Engineer: The target is a Rieske domain-containing protein from Streptomycetaceae: MGSIGTARLLICNGGESALELTVEPWAETHQLLPKQTWVVVTHSPAADGSWSGTLRKNQPLQVDHRPESITVWVNGNCFHLSDADENVIDSADWHCPAQGAFS

The starting nanobody, numbered sequentially, is: QVQLVESGGGLVQAGGSLRLSCAASGFTHPIWFVRWYRQAPGKEREWVAAINWDTGITYYADSVKGRFTISRDNAKNTVYLQMNSLKPEDTAVYYCNVISIDSYGNPQEYWGQGTQVTVSA

Predicted structure:
Amino acid sequence: MGSIGTARLLICNGGESALELTVEPWAETHQLLPKQTWVVVTHSPAADGSWSGTLRKNQPLQVDHRPESITVWVNGNCFHLSDADENVIDSADWHCPAQGAFS
Amino acid sequence: QVQLVESGGGLVQAGGSLRLSCAASGFTHPIWFVRWYRQAPGKEREWVAAINWDTGITYYADSVKGRFTISRDNAKNTVYLQMNSLKPEDTAVYYCNVISIDSYGNPQEYWGQGTQVTVSA
């Protein structure tokens, strides 16, 4: 009760070539090197933590893969990008309800 | 057939304001995001702002945050970019970009022809 609506996506590059990882709609592009594992986190904009009313039937995230790239489409109001050890790589939108105050 | 029509560009003095419009028509699949990009001469196209069509959530590049406002009129399938406190650095061709979702769940991307914004010192 009172939980923040959190969605978490773990992405591994198990191949031998770098993948361009883009977080939309912010157009934030990074290189995911071979054997790297990154985590994308986003939070629901709704006060009750729900994902209701999103186009993809309450989907927080959509992943589109192409041969040399991955695009993560985010329905939340923020994104947080970290490695597997929770070291921060990037984030956007400091109005995020979980920024520093939530877990 | 899908059409995106930008309007509202022009010449303005620094500190001034302009309002860009993007009228979308011909979409047979739901619109997911509408975005504004810009491209200055000799530079790469850069993202400026976005709006999630369903949720109404808005997103801004750091360079325009606090000065630009993206908004929508769902009844007209039109998105606006209100640009205040314009700077010479904002001079660019501004492009409307739409992401729709086809029946297979794949995002489909559409671009407008662009509208010129020129901010004089």

Analyst: Every structure and outcome here is a model's prediction, not a measurement.

Engineer: Binder Trp32, in CDR1, touches target Leu55, Gln62 and Trp73 and hydrogen-bonds to Asn75. Any binding penalty from W32R?

Analyst: Yes, a large predicted penalty, with no reliable placement on the target. Arginine probably cannot replace the broad ring bridging those residues.

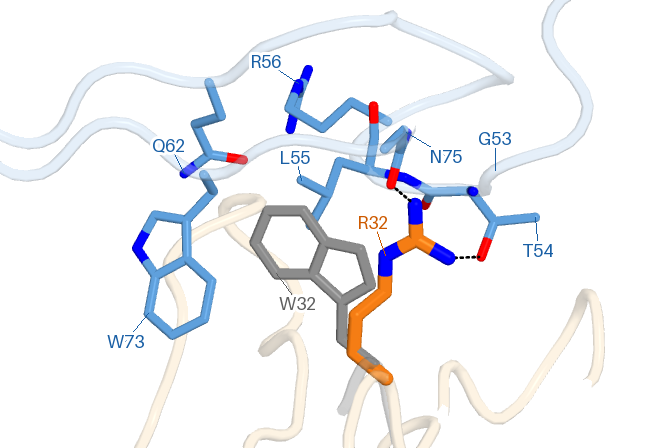
W32R near target Leu55, Trp73 and Asn75, with old side chains gray, new ones orange and target residues blue. Throughout, dashed lines are the polar contacts of just the one model drawn; only those that persist from model to model count as bonds in the text.

Engineer: Suppose someone swaps in F33K/Y59L/I101M. Binder Phe33 meets target Pro25 and Trp73, Tyr59 meets Pro25, Trp26 and Gly76's backbone, and Ile101 meets Leu55 and Arg56. An upgrade?

Analyst: No, a steep predicted downgrade, leaving the pose uncertain. Losing both aromatic rings may be responsible, though no edit is isolated.

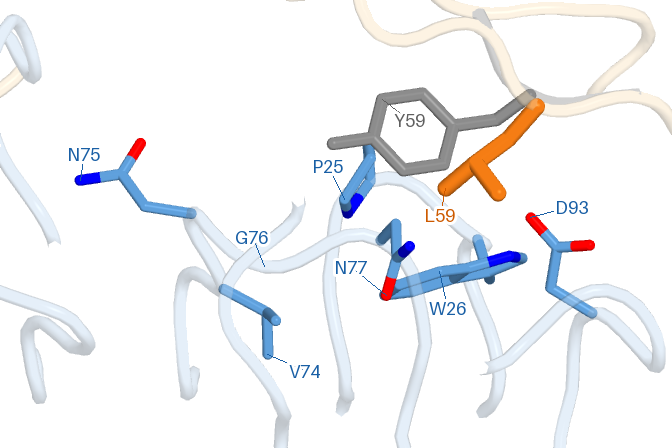
Y59L beside target Pro25, Trp26 and Gly76.

Engineer: What's the verdict on F33Y/N52D/D54E? Besides Phe33, this changes CDR2's Asn52 and Asp54, which hydrogen-bond to target Asn75 and Leu55's backbone, respectively.

Analyst: Very unfavourable for predicted binding, and no dependable complex emerges. These conservative edits may together upset closely spaced hydrogen bonds.

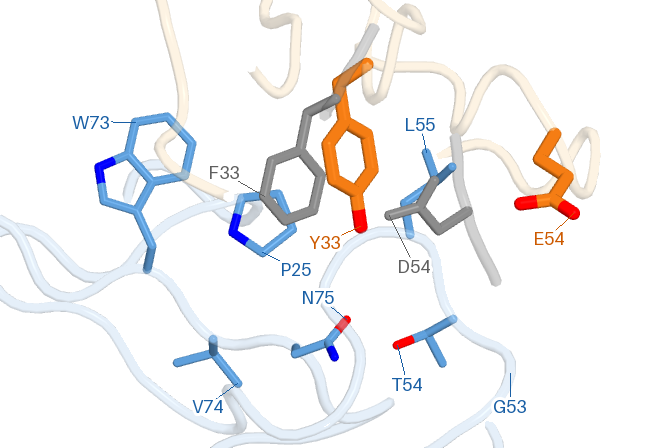
F33Y and D54E near target Pro25, Leu55 and Trp73.

Engineer: Binder Phe33, Ile99 and Pro107 all touch target Trp73, with Pro107 also reaching Asp64. What does F33G/I99G/P107S do to affinity?

Analyst: Reduces it sharply in the prediction, with no settled pose. Stripping these side chains probably removes the nonpolar cover around target Trp73.

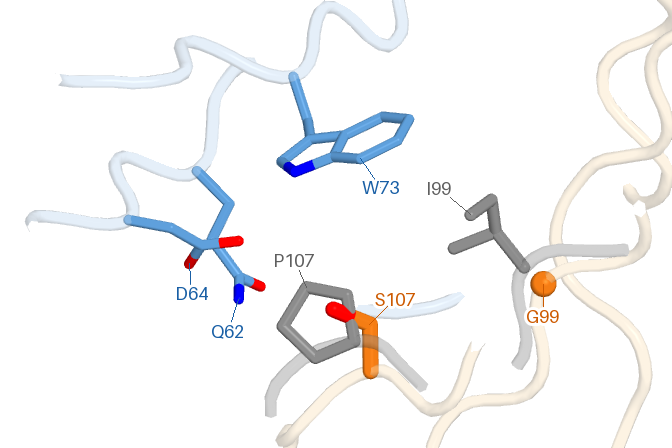
P107S and I99G near target Asp64 and Trp73.

Engineer: Any penalty from I99L alone, where CDR3 rests against target Trp73?

Analyst: Yes, a predicted penalty. Leucine reaches target Pro25 too, but the pose shifts. Despite new contacts elsewhere, binder Trp32 loses target Asn75 and binder Phe33 loses Trp73. Side-chain shape seems to matter here.

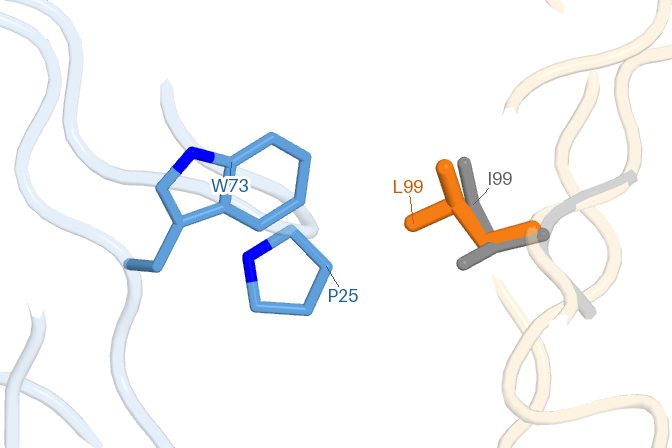
I99L beside target Pro25 and Trp73.

Engineer: Suppose Y59A replaces the CDR2 tyrosine that lies against target Pro25 and Trp26 and hydrogen-bonds to Gly76's backbone. An upgrade?

Analyst: No, a major predicted downgrade, without a trustworthy pose. Alanine offers neither ring nor hydroxyl, suggesting this tyrosine is an anchor.

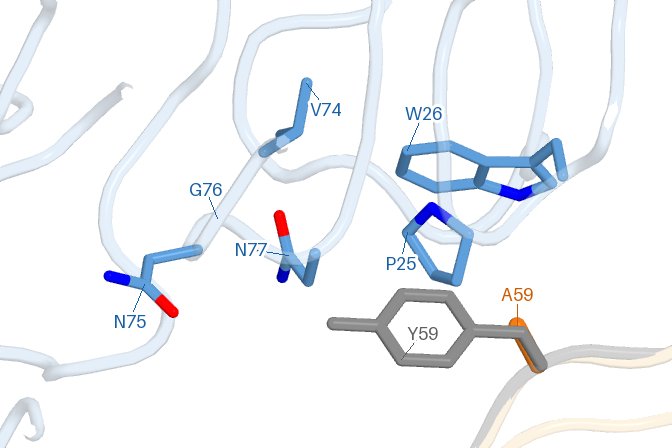
Y59A near target Pro25, Trp26 and Gly76.

Engineer: And the verdict on F33M, at the CDR1 ring contacting target Pro25 and Trp73?

Analyst: Strongly unfavourable: predicted binding is much weaker and the placement unclear. Methionine is also hydrophobic, so the flat, rigid ring probably matters.

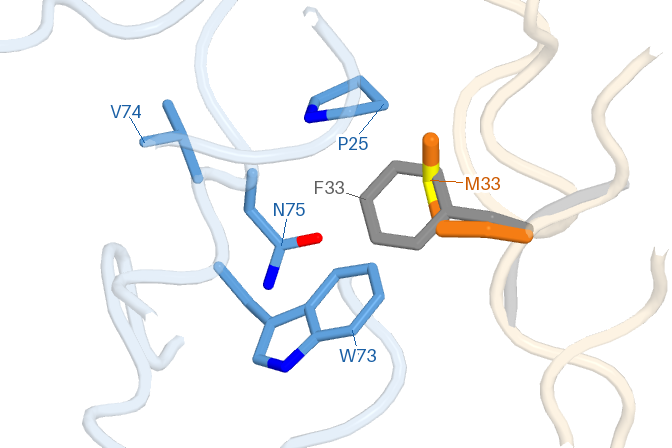
F33M beside target Pro25 and Trp73.

Engineer: Asn106, in CDR3, has no stable target contact. What does N106R do to affinity?

Analyst: Raises it, as modelled, so N106R joins the baseline. Arginine makes no lasting contact either, leaving the gain unexplained.

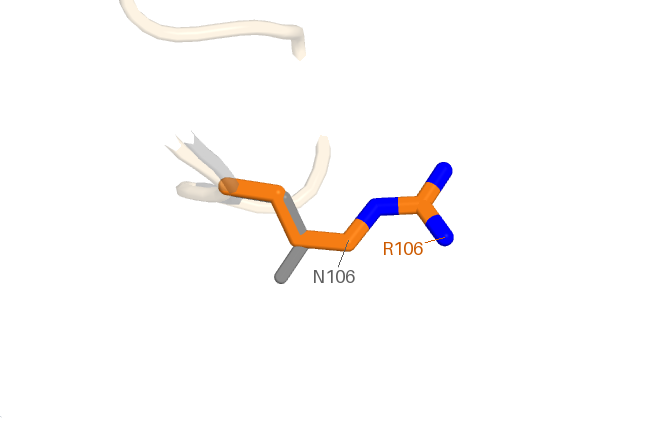
N106R, with no target residue close enough to draw.

Engineer: Any penalty from W32Q/I101L/S103E? Binder Trp32 spans target Leu55, Gln62, Trp73 and Asn75, Ile101 touches Leu55, and Ser103 grazes Arg56.

Analyst: Yes, predicted binding weakens. Binder Gln32 keeps only target Leu55, Leu101 touches Leu55 and Arg56, and Glu103 finds no partner. The missing tryptophan is the likeliest cause, consistent with W32R.

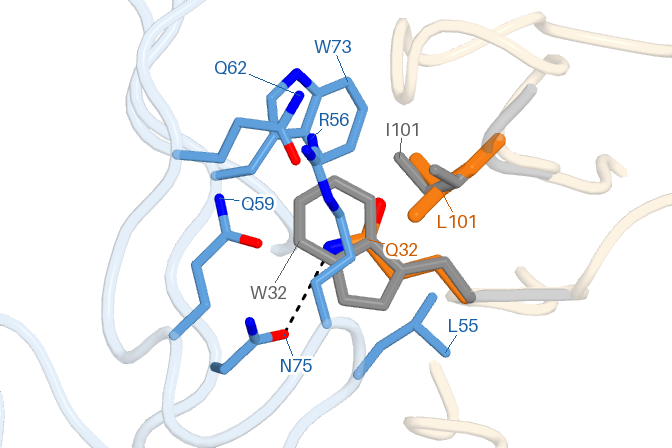
W32Q and I101L near target Leu55, Arg56 and Trp73.

Engineer: Suppose CDR2 takes D54S/I57L/Y59N. Its Asp54 bonds to target Leu55's backbone, Ile57 meets Pro45 and Asn77, and Tyr59 meets Pro25, Trp26, Gly76 and Asn77. An upgrade?

Analyst: No, a large predicted downgrade, with no credible docking. Given Y59A, losing the tyrosine could be enough.

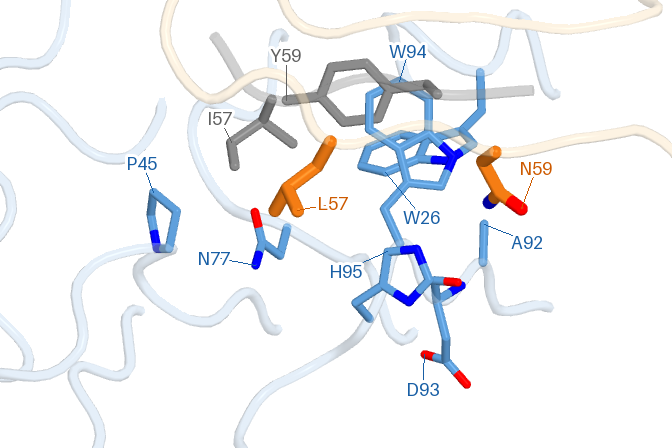
Y59N and I57L near target Trp26, Pro45 and Asn77.

Engineer: What's the verdict on I57Y/I101K/P107L? Binder Ile57 touches target Pro45 and Asn77, Ile101 touches Leu55, and Pro107 touches Asp64 and Trp73.

Analyst: Neutral. Predicted binding is about unchanged, so the baseline stays. Binder Tyr57 and Leu107 keep the same partners, while Lys101 trades target Leu55 for hydrogen bonds to Thr54, Gln59 and Gln62. These positions appear adaptable, though gains and losses could cancel.

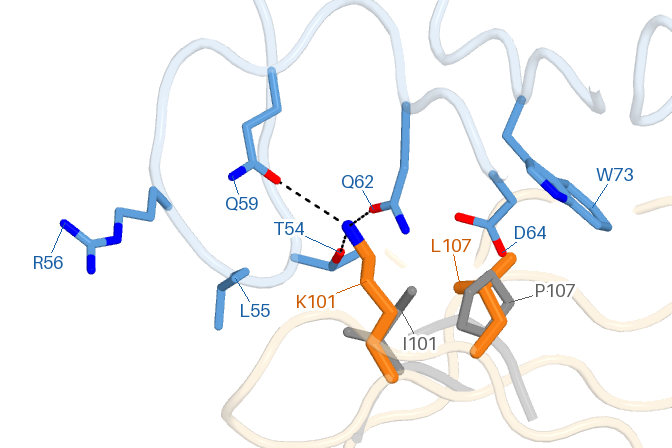
I101K and P107L near target Thr54, Gln62 and Trp73.

Engineer: Binder Asp54 and Ile101 contact target Leu55, and Gly105's backbone hydrogen-bonds to target Gln62. What does D54A/I101L/G105D do to affinity?

Analyst: Raises the predicted affinity, and all three enter the baseline. Binder Ala54 loses a hydrogen bond but, like Leu101, still touches target Leu55. Binder Asp105 keeps the backbone bond and adds a salt bridge to target Arg56. That pairing plausibly helps, though it isn't isolated.

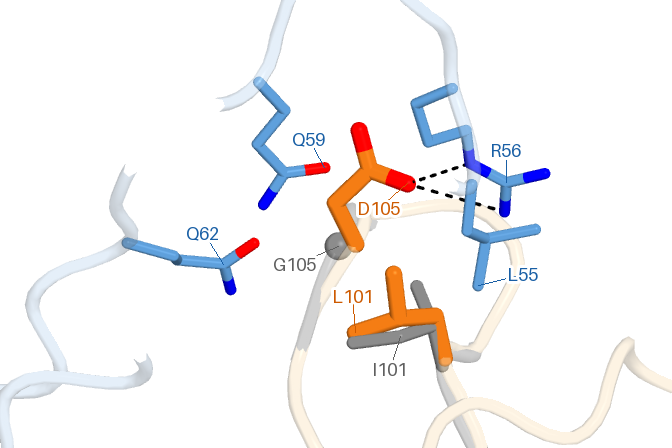
I101L and G105D near target Leu55, Arg56 and Gln62.

Engineer: Any penalty from H29D, at a CDR1 histidine with no consistent target contact?

Analyst: None predicted, and no bonus either, so it isn't kept. Aspartate also stays unpaired, which probably explains the indifference.

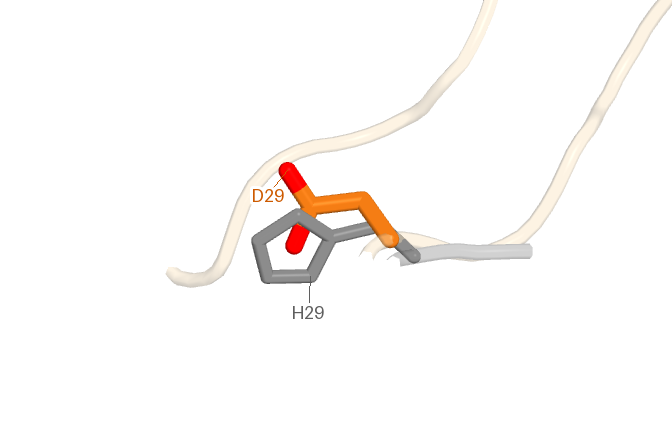
H29D, with no target residue near enough to show.

Engineer: Suppose someone swaps in T58Y/I99T/S100T. Of those binder residues, only Ile99 steadily touches the target, at Trp73. An upgrade?

Analyst: Yes, a predicted upgrade, and the new baseline. Binder Thr99 keeps that contact, perhaps because it branches near the backbone like isoleucine and unlike leucine. Tyr58 and Thr100 remain unengaged. Binder Arg35 gains target Pro25, while binder Glu109 sits near the like-charged target Glu24. The contacts don't clearly explain the gain.

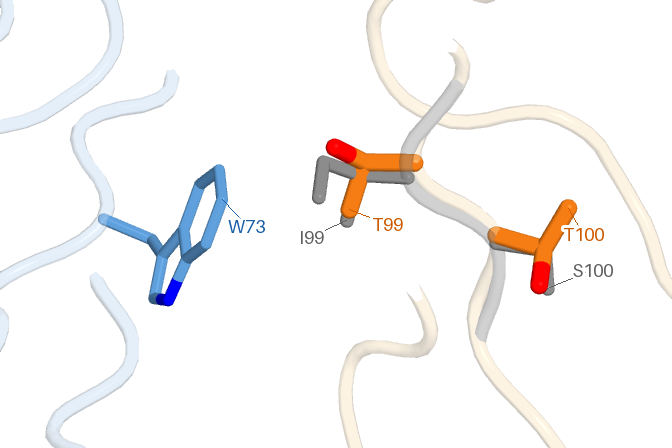
I99T and S100T beside target Trp73.

Engineer: What's the verdict on T55D/Y59A/D105K? Binder Thr55 touches target Pro45 and Thr54, Tyr59 holds the Pro25 and Trp26 patch, and Asp105 pairs with Arg56.

Analyst: Very unfavourable in the prediction, with no reliable pose. Y59A was already damaging alone, and lysine may also repel target Arg56.

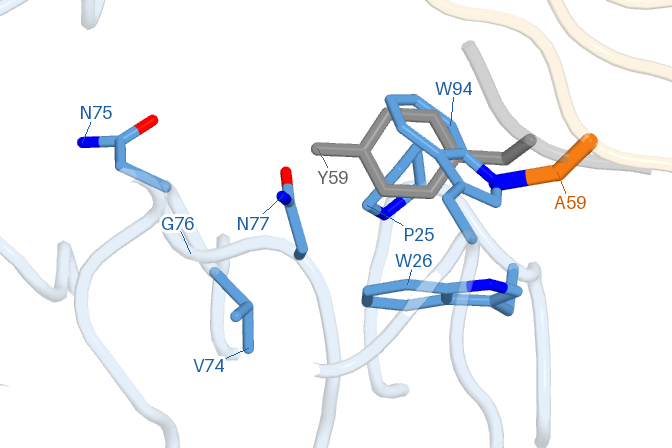
Y59A near target Pro25, Trp26 and Asn77.

Engineer: What does F33Y/T99A/D105E do to affinity? Binder Phe33 and Thr99 flank target Trp73, and Asp105 bridges to target Arg56.

Analyst: Reduces it greatly, as computed. Binder Tyr33 and Ala99 keep their contacts, and Tyr33 even hydrogen-bonds to target Val74's backbone. But binder Glu105 loses the salt bridge, and Asp102 loses its backbone bond to target Arg56. Glutamate may be too long, although the other edits could contribute.

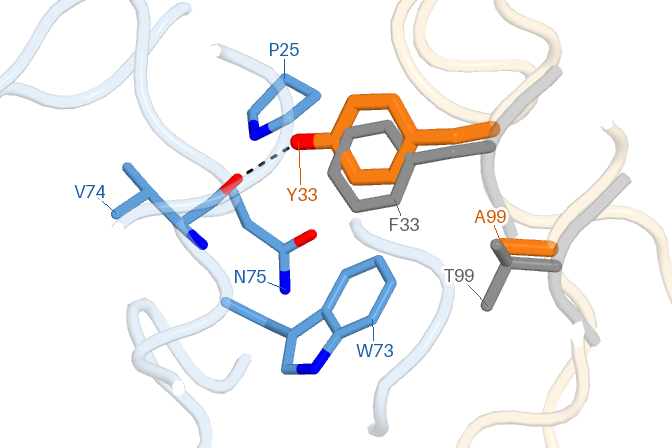
F33Y and T99A near target Pro25, Trp73 and Val74.

Engineer: Any penalty from the reversions A54D/Y58T/D105G? Binder Ala54 touches target Leu55, Tyr58 has no regular partner, and Asp105 holds target Arg56.

Analyst: Yes, a heavy predicted penalty. Binder Asp54 regains its hydrogen bond, but binder Thr55 loses target Pro45, and neither position 105 nor Asp102 holds target Arg56. That again suggests Arg56 matters, without proving it.

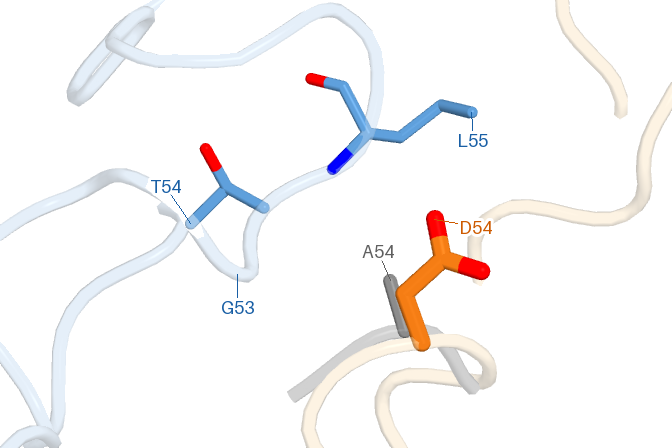
A54D beside target Gly53, Thr54 and Leu55.

Engineer: Suppose we take R35D/I57D/Y59A. Binder Arg35 forms a salt bridge with target Glu24, Ile57 meets Pro45 and Asn77, and Tyr59 lies against Pro25 and Trp26. An upgrade?

Analyst: No, a severe predicted downgrade, with the pose unresolved. Aspartate would likely repel target Glu24, but Y59A alone could account for this.

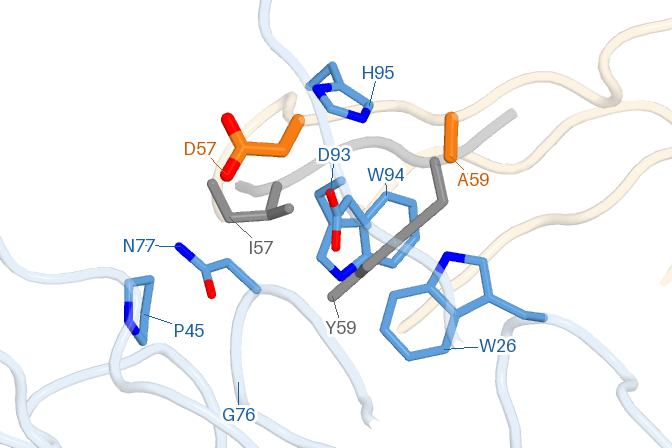
Y59A and I57D near target Trp26, Pro45 and Asn77.

Engineer: What's the verdict on A50M, where CDR2's small alanine touches target Pro25?

Analyst: Unfavourable, with weaker predicted binding. Methionine still touches target Pro25, but binder Tyr59 leaves it for Ala92 and His95. Binder Trp32 loses target Gln62, and binder Asn52 loses its bond to target Asn75. The added bulk probably displaces neighbouring contacts.

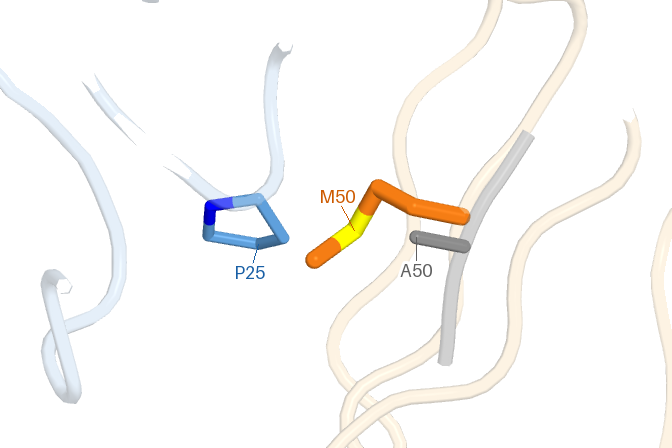
A50M beside target Pro25.

Engineer: Which design is best overall?

Analyst: The one carrying D54A/T58Y/I99T/S100T/I101L/G105D/N106R, predicted to bind far better than the start: QVQLVESGGGLVQAGGSLRLSCAASGFTHPIWFVRWYRQAPGKEREWVAAINWATGIYYYADSVKGRFTISRDNAKNTVYLQMNSLKPEDTAVYYCNVTTLDSYDRPQEYWGQGTQVTVSA

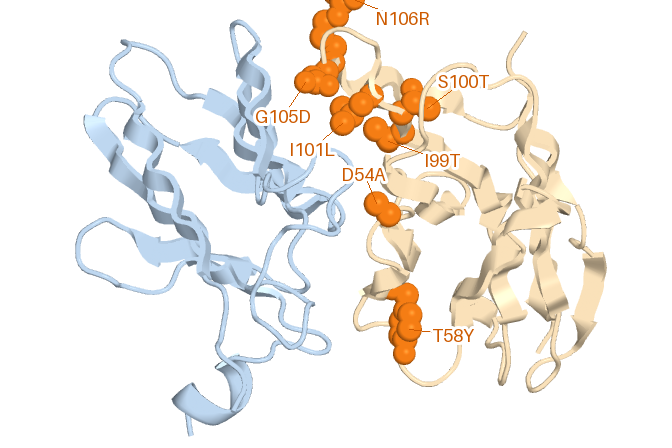
The final complex, target pale blue and binder pale orange, with side chains changed from the start as orange spheres.

Engineer: So what does this target want from a binder?

Analyst: The predictions favor aromatic cover: binder Trp32 across target Leu55, Trp73 and Asn75, Phe33 against Pro25 and Trp73, and Tyr59 against Pro25 and Trp26. Beside these, they favor small alanine at binder position 50 and threonine or isoleucine at 99.

The best design also pairs binder Arg35 with target Glu24 and binder Asp105 with target Arg56, though neither pairing is tested alone. Binder Arg106 is favored without an evident contact, and positions 57, 101 and 107 seem more forgiving.

The predictions argue against removing those rings, crowding target Pro25, or giving up the hold on target Arg56. An extra hydrogen bond need not make up for such losses.